The target is the RNA polymerase sigma factor 70 region 4 type 2 domain-containing protein from Amycolatopsis.

Target sequence: MTTGSPTRPVASWRPAETDLPGRMLTLVYRVAMQTGRSQRTSTALCRRVLAAAPEVDRRCRNAAAERQVRARVLVALRADLAPRIERARLDAALHDAVLLDEVAQLPPRQRFALWSTAVDRLTTAELATRTGWTPPQIARLLRAALRTVTSGATLPE

Starting minibinder: MTNKELLEFIDALEKAGSKEERKAVVEEAKKAHEEAKKSGVFKEGKSDYYAAEPLQKEKIHILELIA

In silico complex, binder last:
Amino acid sequence: MTTGSPTRPVASWRPAETDLPGRMLTLVYRVAMQTGRSQRTSTALCRRVLAAAPEVDRRCRNAAAERQVRARVLVALRADLAPRIERARLDAALHDAVLLDEVAQLPPRQRFALWSTAVDRLTTAELATRTGWTPPQIARLLRAALRTVTSGATLPE
Amino acid sequence: MTNKELLEFIDALEKAGSKEERKAVVEEAKKAHEEAKKSGVFKEGKSDYYAAEPLQKEKIHILELIA
């Protein structure tokens, strides 16, 4: 942790570079806050969940292995919150957080294409103009991105 | 529309050899989407804000852009 007279900006840089442990911390914290937990309660929840899924600290060989570890984190998180939150609302928050984790892991051009078109509502023509990418290239990026997030955003039973 | 169905539509778009075939896939996906809405009439969520909601709601739109 670095200290200096001015406080460091908190936000935008870390999610893009965060390894599996950091991603799982972010995922749990998002679900906790989404479901109305206080910041203090969310921190305590993060500690309990990550302690229950020590595999988070191990190096995974590939994305599929990381998704298996994430599934264990999701099971622990769901079990911890289930007594306090309606199942459907909890699963919606979990799914949202998993989707965001999948988007965060996309290759940069895939992530930008998907976010620009789905969230920022750019047309293919507008995106092509801003990036210099061709419409066929944009279609390929969107197809890869959508396939990845759709296949990865599955909640465990 | 289930995630399995969506992945099948994405695969079909990849395999389609013509613009007409891609349009047909999108129309089939639209039909499946509308059938799912009818059979599972949703009472929409209320106050929850989901950052990834546009991605969930815009799947048909993204398929159209891919096609």
């Amino acid at each position: 942790m670095t200290t200096g007279s001015p406080t460091r900006p908190v936000a935008s840089w870390r999610p893009a570079e965060t390894d599996l442990p950091g991603r799982m911390l972010t995922l749990v914290y998002r679900v906790a806050m989404q479901t109305g937990r206080s910041q203090r309660t969310s921190t305590a929840l993060c500690r309990r969940v990550l302690a229950a899924a020590p595999e988070v600290d191990r190096r995974c060989r590939n994305a599929a292995a990381e998704r298996q570890v994430r599934a264990r984190v999701l099971v622990a998180l769901r079990a911890d919150l289930a007594p306090r939150i309606e199942r459907a609302r909890l699963d919606a928050a979990l799914h949202d957080a998993v989707l965001l984790d999948e988007v965060a892991q996309l290759p940069p051009r895939q992530r930008f294409a998907l976010w620009s078109t789905a969230v920022d509502r750019l047309t293919t023509a507008e995106l092509a103009t801003r990036t210099g990418w061709t419409p066929p290239q944009i279609a390929r990026l969107l197809r890869a991105a959508l396939r990845t997030v759709t296949s990865g955003a599955t909640l465990p039973e | 529309m289930t995630n399995k169905e969506l992945l099948e539509f994405i695969d079909a778009l990849e395999k389609a050899g013509s613009k007409e075939e891609r349009k047909a896939v999108v129309e089939e996906a639209k039909k499946a989407h509308e059938e799912a809405k009818k059979s599972g009439v949703f009472k929409e969520g209320k106050s929850d804000y989901y950052a990834a909601e546009p991605l969930q709601k815009e799947k048909i739109h993204i398929l159209e852009l891919i096609a």

All structures and binding effects described here are computed predictions rather than measurements.

The first variant changes the binder's alanine 51 to isoleucine, isoleucine 62 to tryptophan and isoleucine 66 to methionine. Predicted affinity falls. In the starting design, loop residue Ala51 meets the target's Asp96 and Leu100, while Ile62 and Ile66 on helix 3 cover a largely nonpolar patch around its Leu142. Larger side chains may crowd these spots, but the variant cannot be placed reliably on the target.

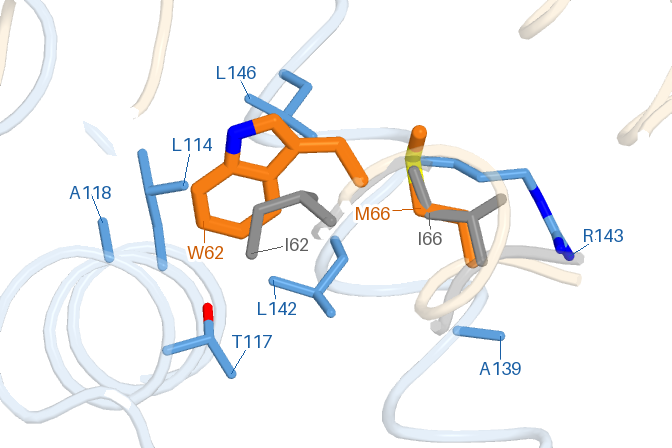
Isoleucine 62 to tryptophan and isoleucine 66 to methionine near target Leu142 and Leu146, with old side chains gray, new ones orange and target residues blue. Throughout, dashed lines are the polar contacts of just the one model drawn; some don't hold up in repeat predictions, and the text doesn't count them.

Changing glutamate 14 to aspartate, alanine 51 to glycine and leucine 65 to phenylalanine also lowers predicted affinity. Glu14, on the binder's helix 1, originally forms a salt bridge with target Arg147, which a shorter acid might struggle to reach. The new arrangement is uncertain, and any of the edits could be responsible.

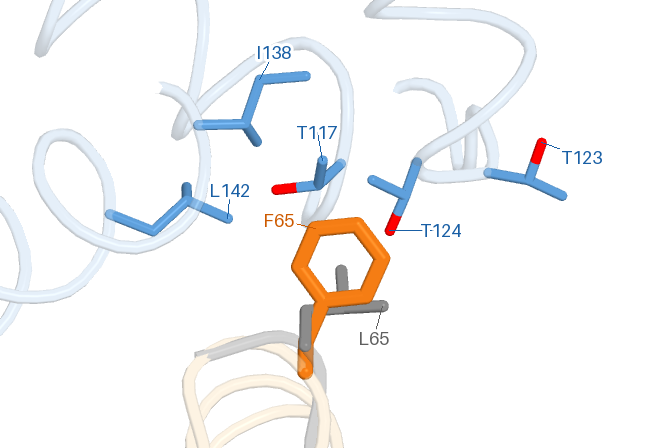
Leucine 65 to phenylalanine beside target Thr117, Ile138 and Leu142.

With glutamate 14 to aspartate, alanine 52 to histidine and leucine 65 to glutamine, predicted affinity falls again. The binder's Ala52 normally tucks against target Leu99 and Leu100 while its backbone hydrogen-bonds to Asp96. Histidine may be too bulky there, though no trustworthy model of the complex emerges.

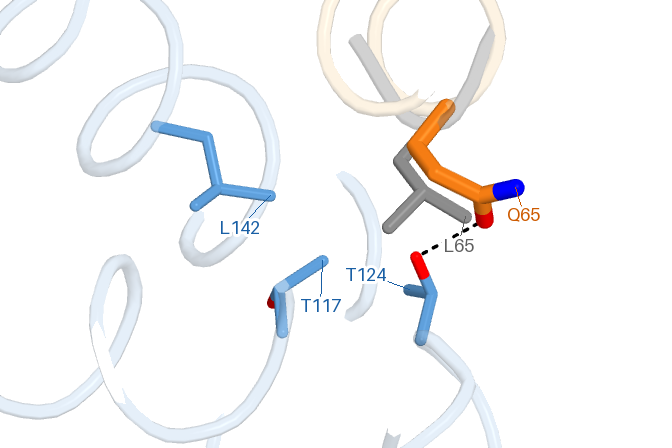
Leucine 65 to glutamine near target Thr117, Thr124 and Leu142.

On its own, leucine 65 to lysine lowers predicted affinity. The leucine rests against the target's Thr117 and Leu142. Lysine's contacts are unresolved, but a charged tip plausibly suits this partly greasy surface less well than a compact hydrocarbon.

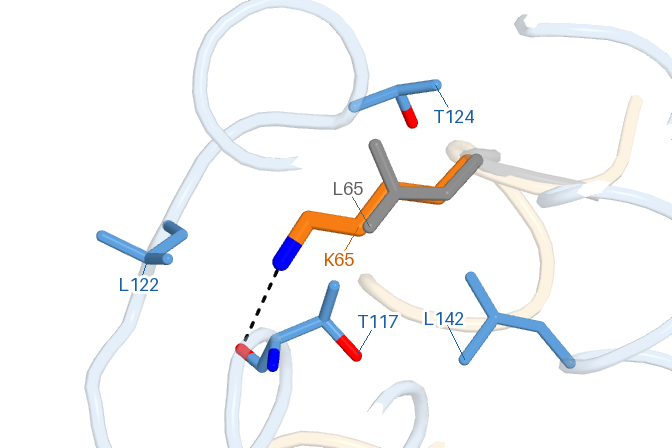
Leucine 65 to lysine among target Thr117, Leu122 and Leu142.

The next variant combines leucine 55 to serine, glutamine 56 to valine and isoleucine 66 to leucine, and predicted affinity falls. Leu55 originally touches target Leu99, Leu114 and Ala118, and Gln56 hydrogen-bonds to target His95. Serine offers less nonpolar surface and valine's side chain cannot hydrogen-bond, but without a dependable structure these remain possible causes.

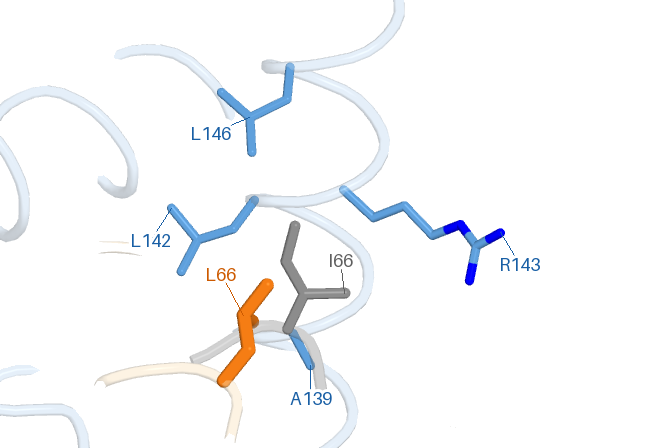
Isoleucine 66 to leucine beside target Leu142 and Arg143.

Switching histidine 61 to phenylalanine brings predicted affinity down. This helix 3 histidine only grazes the target's Thr117 and Arg121, and the variant has no clear docking position, so the contacts do not explain the loss.

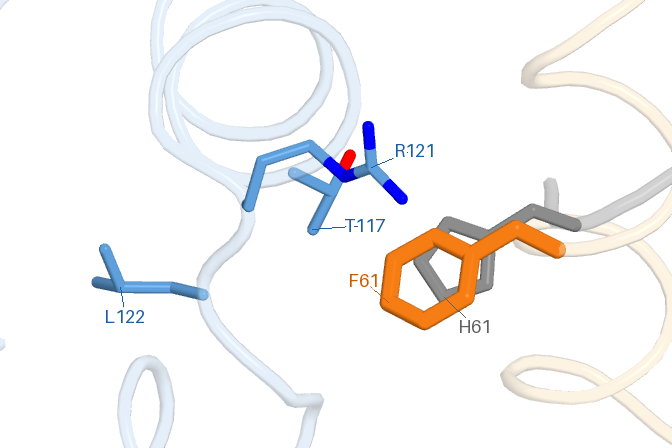
Histidine 61 to phenylalanine near target Thr117, Arg121 and Leu122.

When the edit is aspartate 11 to asparagine, predicted affinity falls. Asp11 on helix 1 forms a salt bridge with the target's Arg147. Asparagine is nearly the same shape but neutral, which points to the charge as what matters, although the resulting complex is too uncertain to inspect.

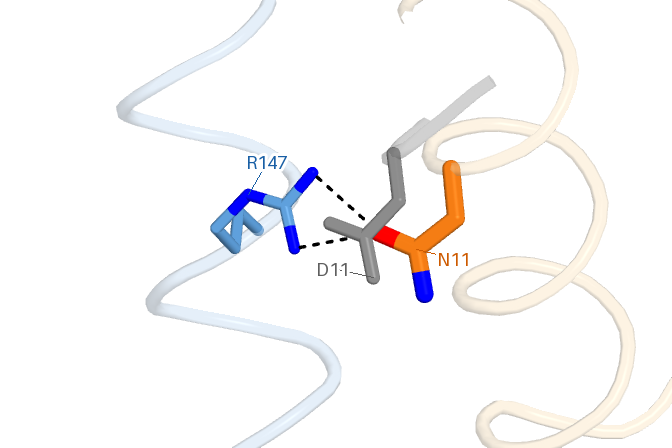
Aspartate 11 to asparagine beside target Arg147.

Turning isoleucine 62 to asparagine reduces predicted affinity. The isoleucine nestles among the target's Leu114, Thr117, Ala118, Leu142 and Leu146. Where asparagine would sit is unclear, but burying an amide here would probably strip it of water with little compensation.

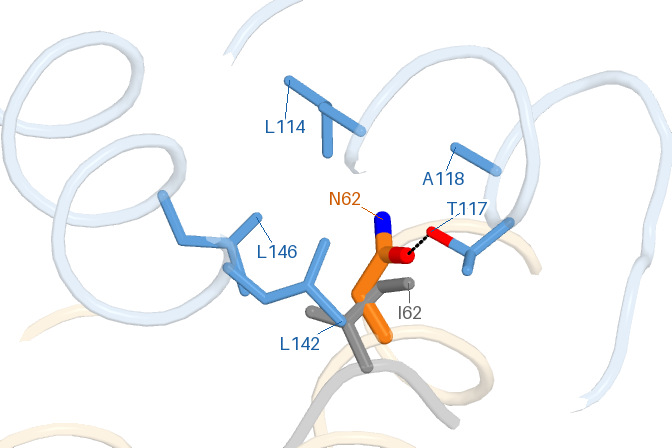
Isoleucine 62 to asparagine among target Leu114, Leu142 and Leu146.

With aspartate 48 to tyrosine, predicted affinity rises, and this variant becomes the current lead. The loop residue trades its salt bridge with target Arg89 for packing against the same arginine, whose long side chain can suit an aromatic ring. The binder's Lys46 also gains a salt bridge to target Glu86, and its Ala52 settles against target Asp96, both of which may help.

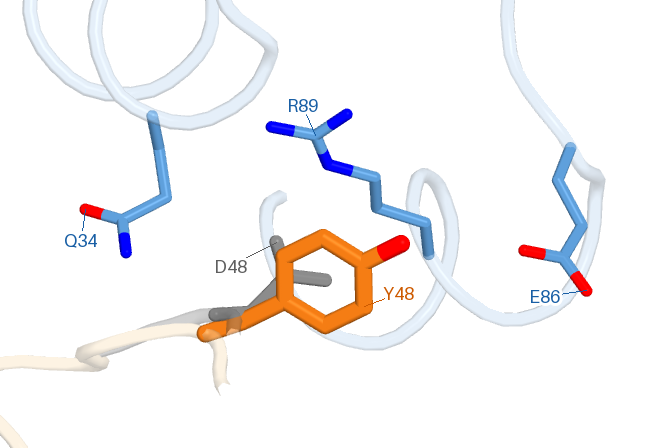
Aspartate 48 to tyrosine near target Gln34, Glu86 and Arg89.

On that lead, glutamate 58 to leucine makes predicted affinity fall sharply. Glu58 on helix 3 touches the target's Ala118 and forms a salt bridge with its Arg121. Losing that charge pair is a likely cause, though the variant yields no reliable binding geometry.

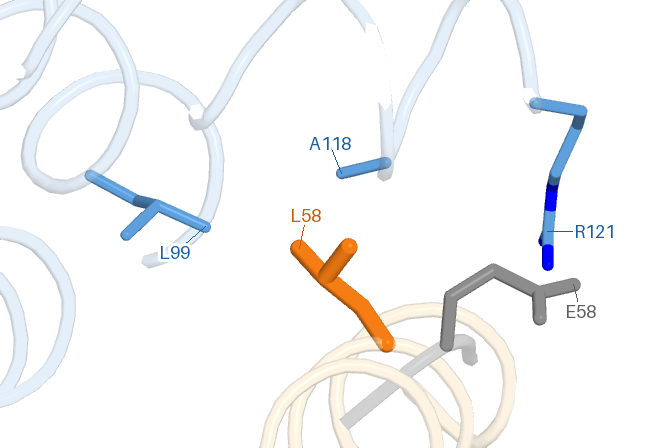
Glutamate 58 to leucine beside target Leu99, Ala118 and Arg121.

Leucine 6 to alanine, glutamate 14 to arginine and glutamine 56 to phenylalanine together cause a large fall in predicted affinity. In the current lead, Leu6 meets target Leu146 and Thr150, Glu14 pairs with target Arg147, and Gln56 touches target Leu99. Lost packing and repulsion between arginines are both plausible, but the new contacts cannot be established.

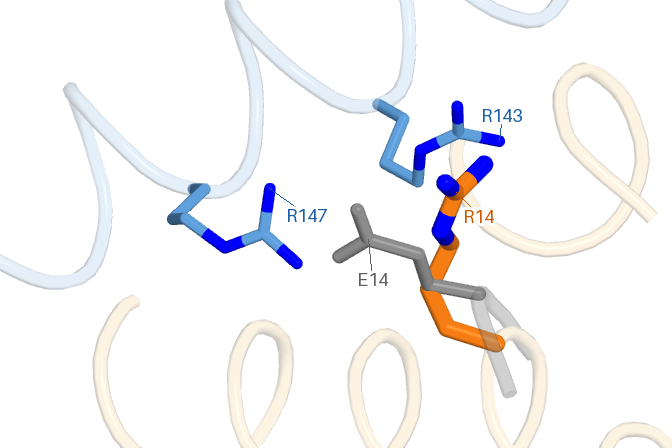
Glutamate 14 to arginine near target Arg143 and Arg147, with the variant laid onto the earlier design's pose.

Another variant changes isoleucine 10 to leucine, histidine 61 to threonine and isoleucine 66 to tryptophan. Predicted affinity falls steeply. Ile10 lies against target Arg143, Leu146 and Arg147, and Ile66 against target Leu142 and Arg143. Tryptophan might overfill this shared region, but the placement is doubtful and the edits cannot be separated.

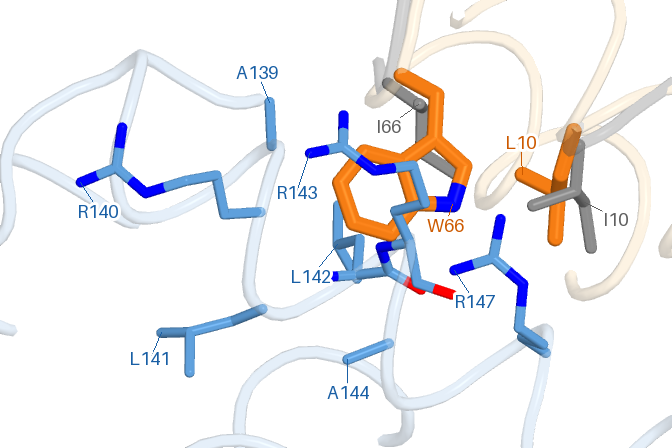
Isoleucine 66 to tryptophan and isoleucine 10 to leucine, overlaid on the earlier design's pose near target Leu142, Arg143 and Arg147.

Pairing asparagine 3 to leucine with alanine 52 to serine sends predicted affinity far lower. In the current lead, Asn3 touches target Thr150, and Ala52 fits against target Asp96, Leu99 and Leu100. Both edits alter polarity at a contact, but no convincing complex shows which matters.

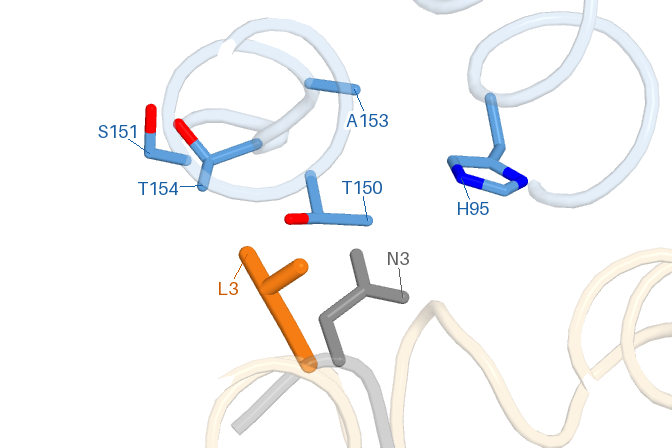
Asparagine 3 to leucine near target Thr150, Ala153 and Thr154.

Combining leucine 13 to phenylalanine, alanine 52 to serine and lysine 59 to valine sends predicted affinity far higher, and all three edits join the current lead. Neither Leu13 nor Lys59 had a steady partner, whereas Phe13 now lies against target Arg143 and Val59 against target Leu146. The binder also shifts: Ser52 meets target His95, the Ser47 backbone hydrogen-bonds to that histidine, and Tyr48 moves from target Arg89 to Leu155. The Lys46 salt bridge is lost. Added nonpolar surface may favor this new arrangement, but no single edit can take the credit, and Ser52 also appeared in the previous variant.

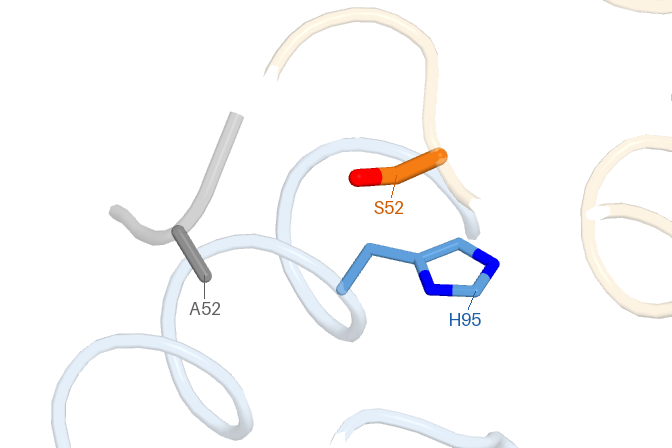
Alanine 52 to serine beside target His95, with the old binder laid onto the new pose.

With isoleucine 10 to methionine, leucine 55 to phenylalanine and glutamate 58 to alanine, predicted affinity falls. Phe55 keeps the leucine's contact with target Thr150 and adds the target's His95, Leu99 and Val149. However, Met10 loses touch with target Arg147, and Ala58 gives up the salt bridge to target Arg121. Such losses may outweigh the broader packing, consistent with the earlier result at position 58.

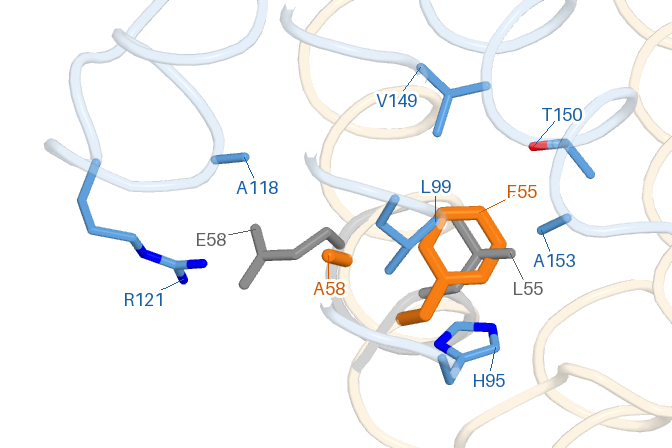
Leucine 55 to phenylalanine and glutamate 58 to alanine near target His95, Leu99, Arg121 and Thr150.

Isoleucine 10 to leucine and tyrosine 49 to glutamate raise predicted affinity, and both are carried forward. Leu10 stays against target Leu146 and Arg147 but leaves Thr150, while position 49 has no lasting contact before or after. The gains appear along the binder's loop, where the Glu44 and Gly45 backbones hydrogen-bond to target Arg87 and Ser47 meets target Asp91. A better-seated loop may explain the rise, though neither edit is tested alone.

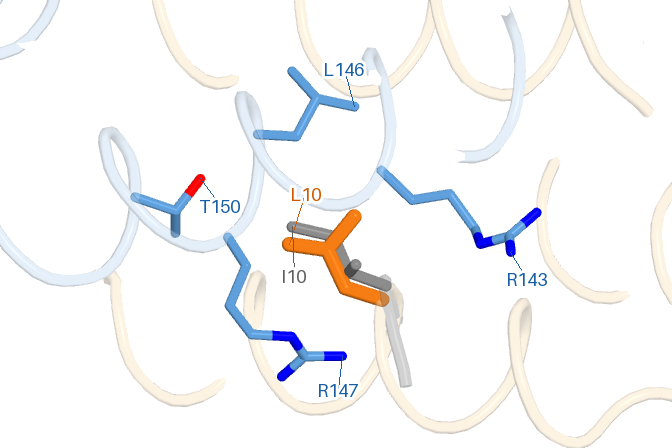
Isoleucine 10 to leucine among target Arg143, Leu146, Arg147 and Thr150.

After asparagine 3 to threonine and leucine 10 to threonine, predicted affinity falls a long way. Thr3 still touches target Thr154 but loses asparagine's hydrogen bonds to the backbone of target Thr150 and Ala153. Thr10 no longer holds against target Leu146 and Arg147. Threonine appears too short to do either job, so helix 1 probably loosens in both places.

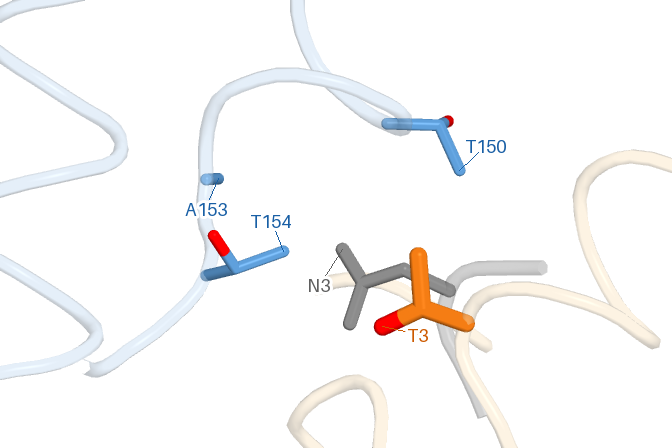
Asparagine 3 to threonine beside target Thr150, Ala153 and Thr154.

Taking leucine 10 to tyrosine lowers predicted affinity sharply. Tyrosine keeps the contacts with target Leu146 and Arg147, and even touches target Arg143 and hydrogen-bonds to its backbone. Yet the binder's Phe13 loses that arginine, Leu7 loses target Arg147, and Asn3 loses its bond to target Ala153. The large ring seems to gain contacts at its neighbors' expense.

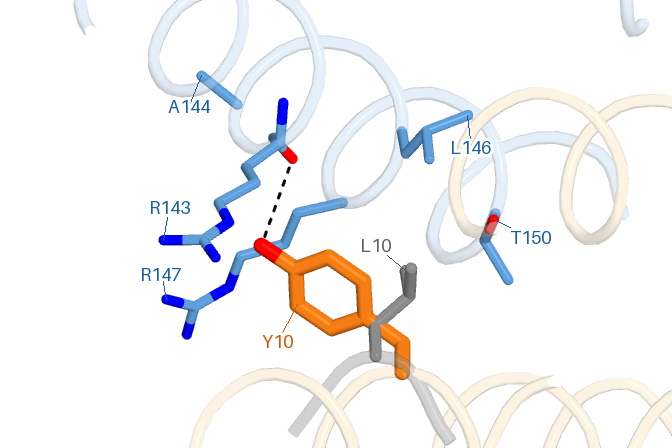
Leucine 10 to tyrosine among target Arg143, Leu146 and Arg147.

Changing serine 47 to alanine leaves predicted affinity about the same, so the current lead keeps serine. Either residue touches target Asp91 and Leu155 and uses its backbone to bond to target His95, suggesting that the hydroxyl is dispensable. The binder's His61 loses a hydrogen bond to target Arg121 at no evident cost.

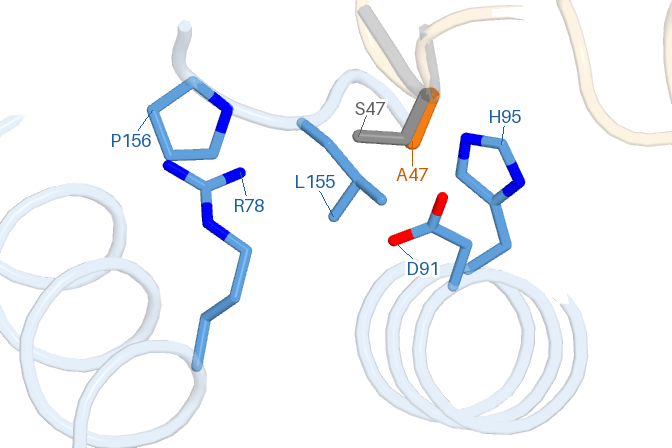
Serine 47 to alanine near target Asp91, His95 and Leu155.

The best design overall carries Leu10, Phe13, Tyr48, Glu49, Ser52 and Val59, and its predicted affinity is far above that of the start.

Final sequence: MTNKELLEFLDAFEKAGSKEERKAVVEEAKKAHEEAKKSGVFKEGKSYEYASEPLQKEVIHILELIA

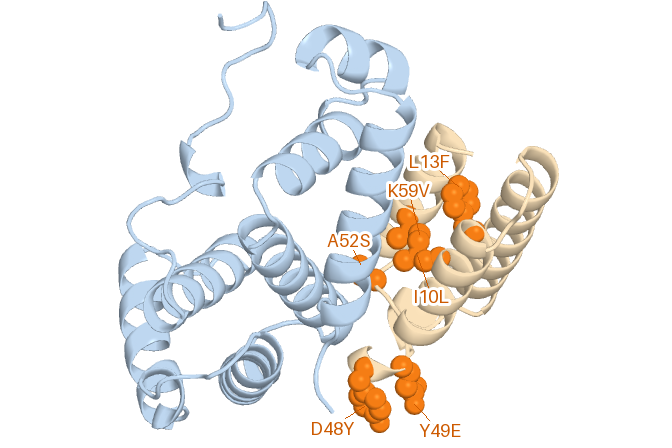
The final complex, with the target pale blue, the binder pale orange and side chains that differ from the start as orange spheres.

The predictions favor a binder that covers the target's Leu142 and Leu146 region with medium-sized nonpolar side chains: Leu10 from helix 1, and Val59, Ile62 and Leu63 from helix 3. Beside them, Phe13 and Ile66 rest on target Arg143, and Leu65 on target Thr117. Acids are favored around this core, with Asp11 and Glu14 facing target Arg147 and Glu58 facing target Arg121. Single edits support the need for charge at positions 11 and 58.

Polar side chains at Asn3 and His61 hydrogen-bond to the target's backbone. The binder's loop uses its own backbone to hold target Arg87 and His95, accepts serine or alanine at position 47, and lays the aromatic Tyr48 against target Pro156 and Glu157.

The predictions argue against neutralizing Asp11 or Glu58, putting polar or charged groups at positions 62 and 65, or replacing His61 with phenylalanine. At position 10, they favor leucine over a bulky tyrosine, apparently because it fills the space while letting its neighbors keep their contacts.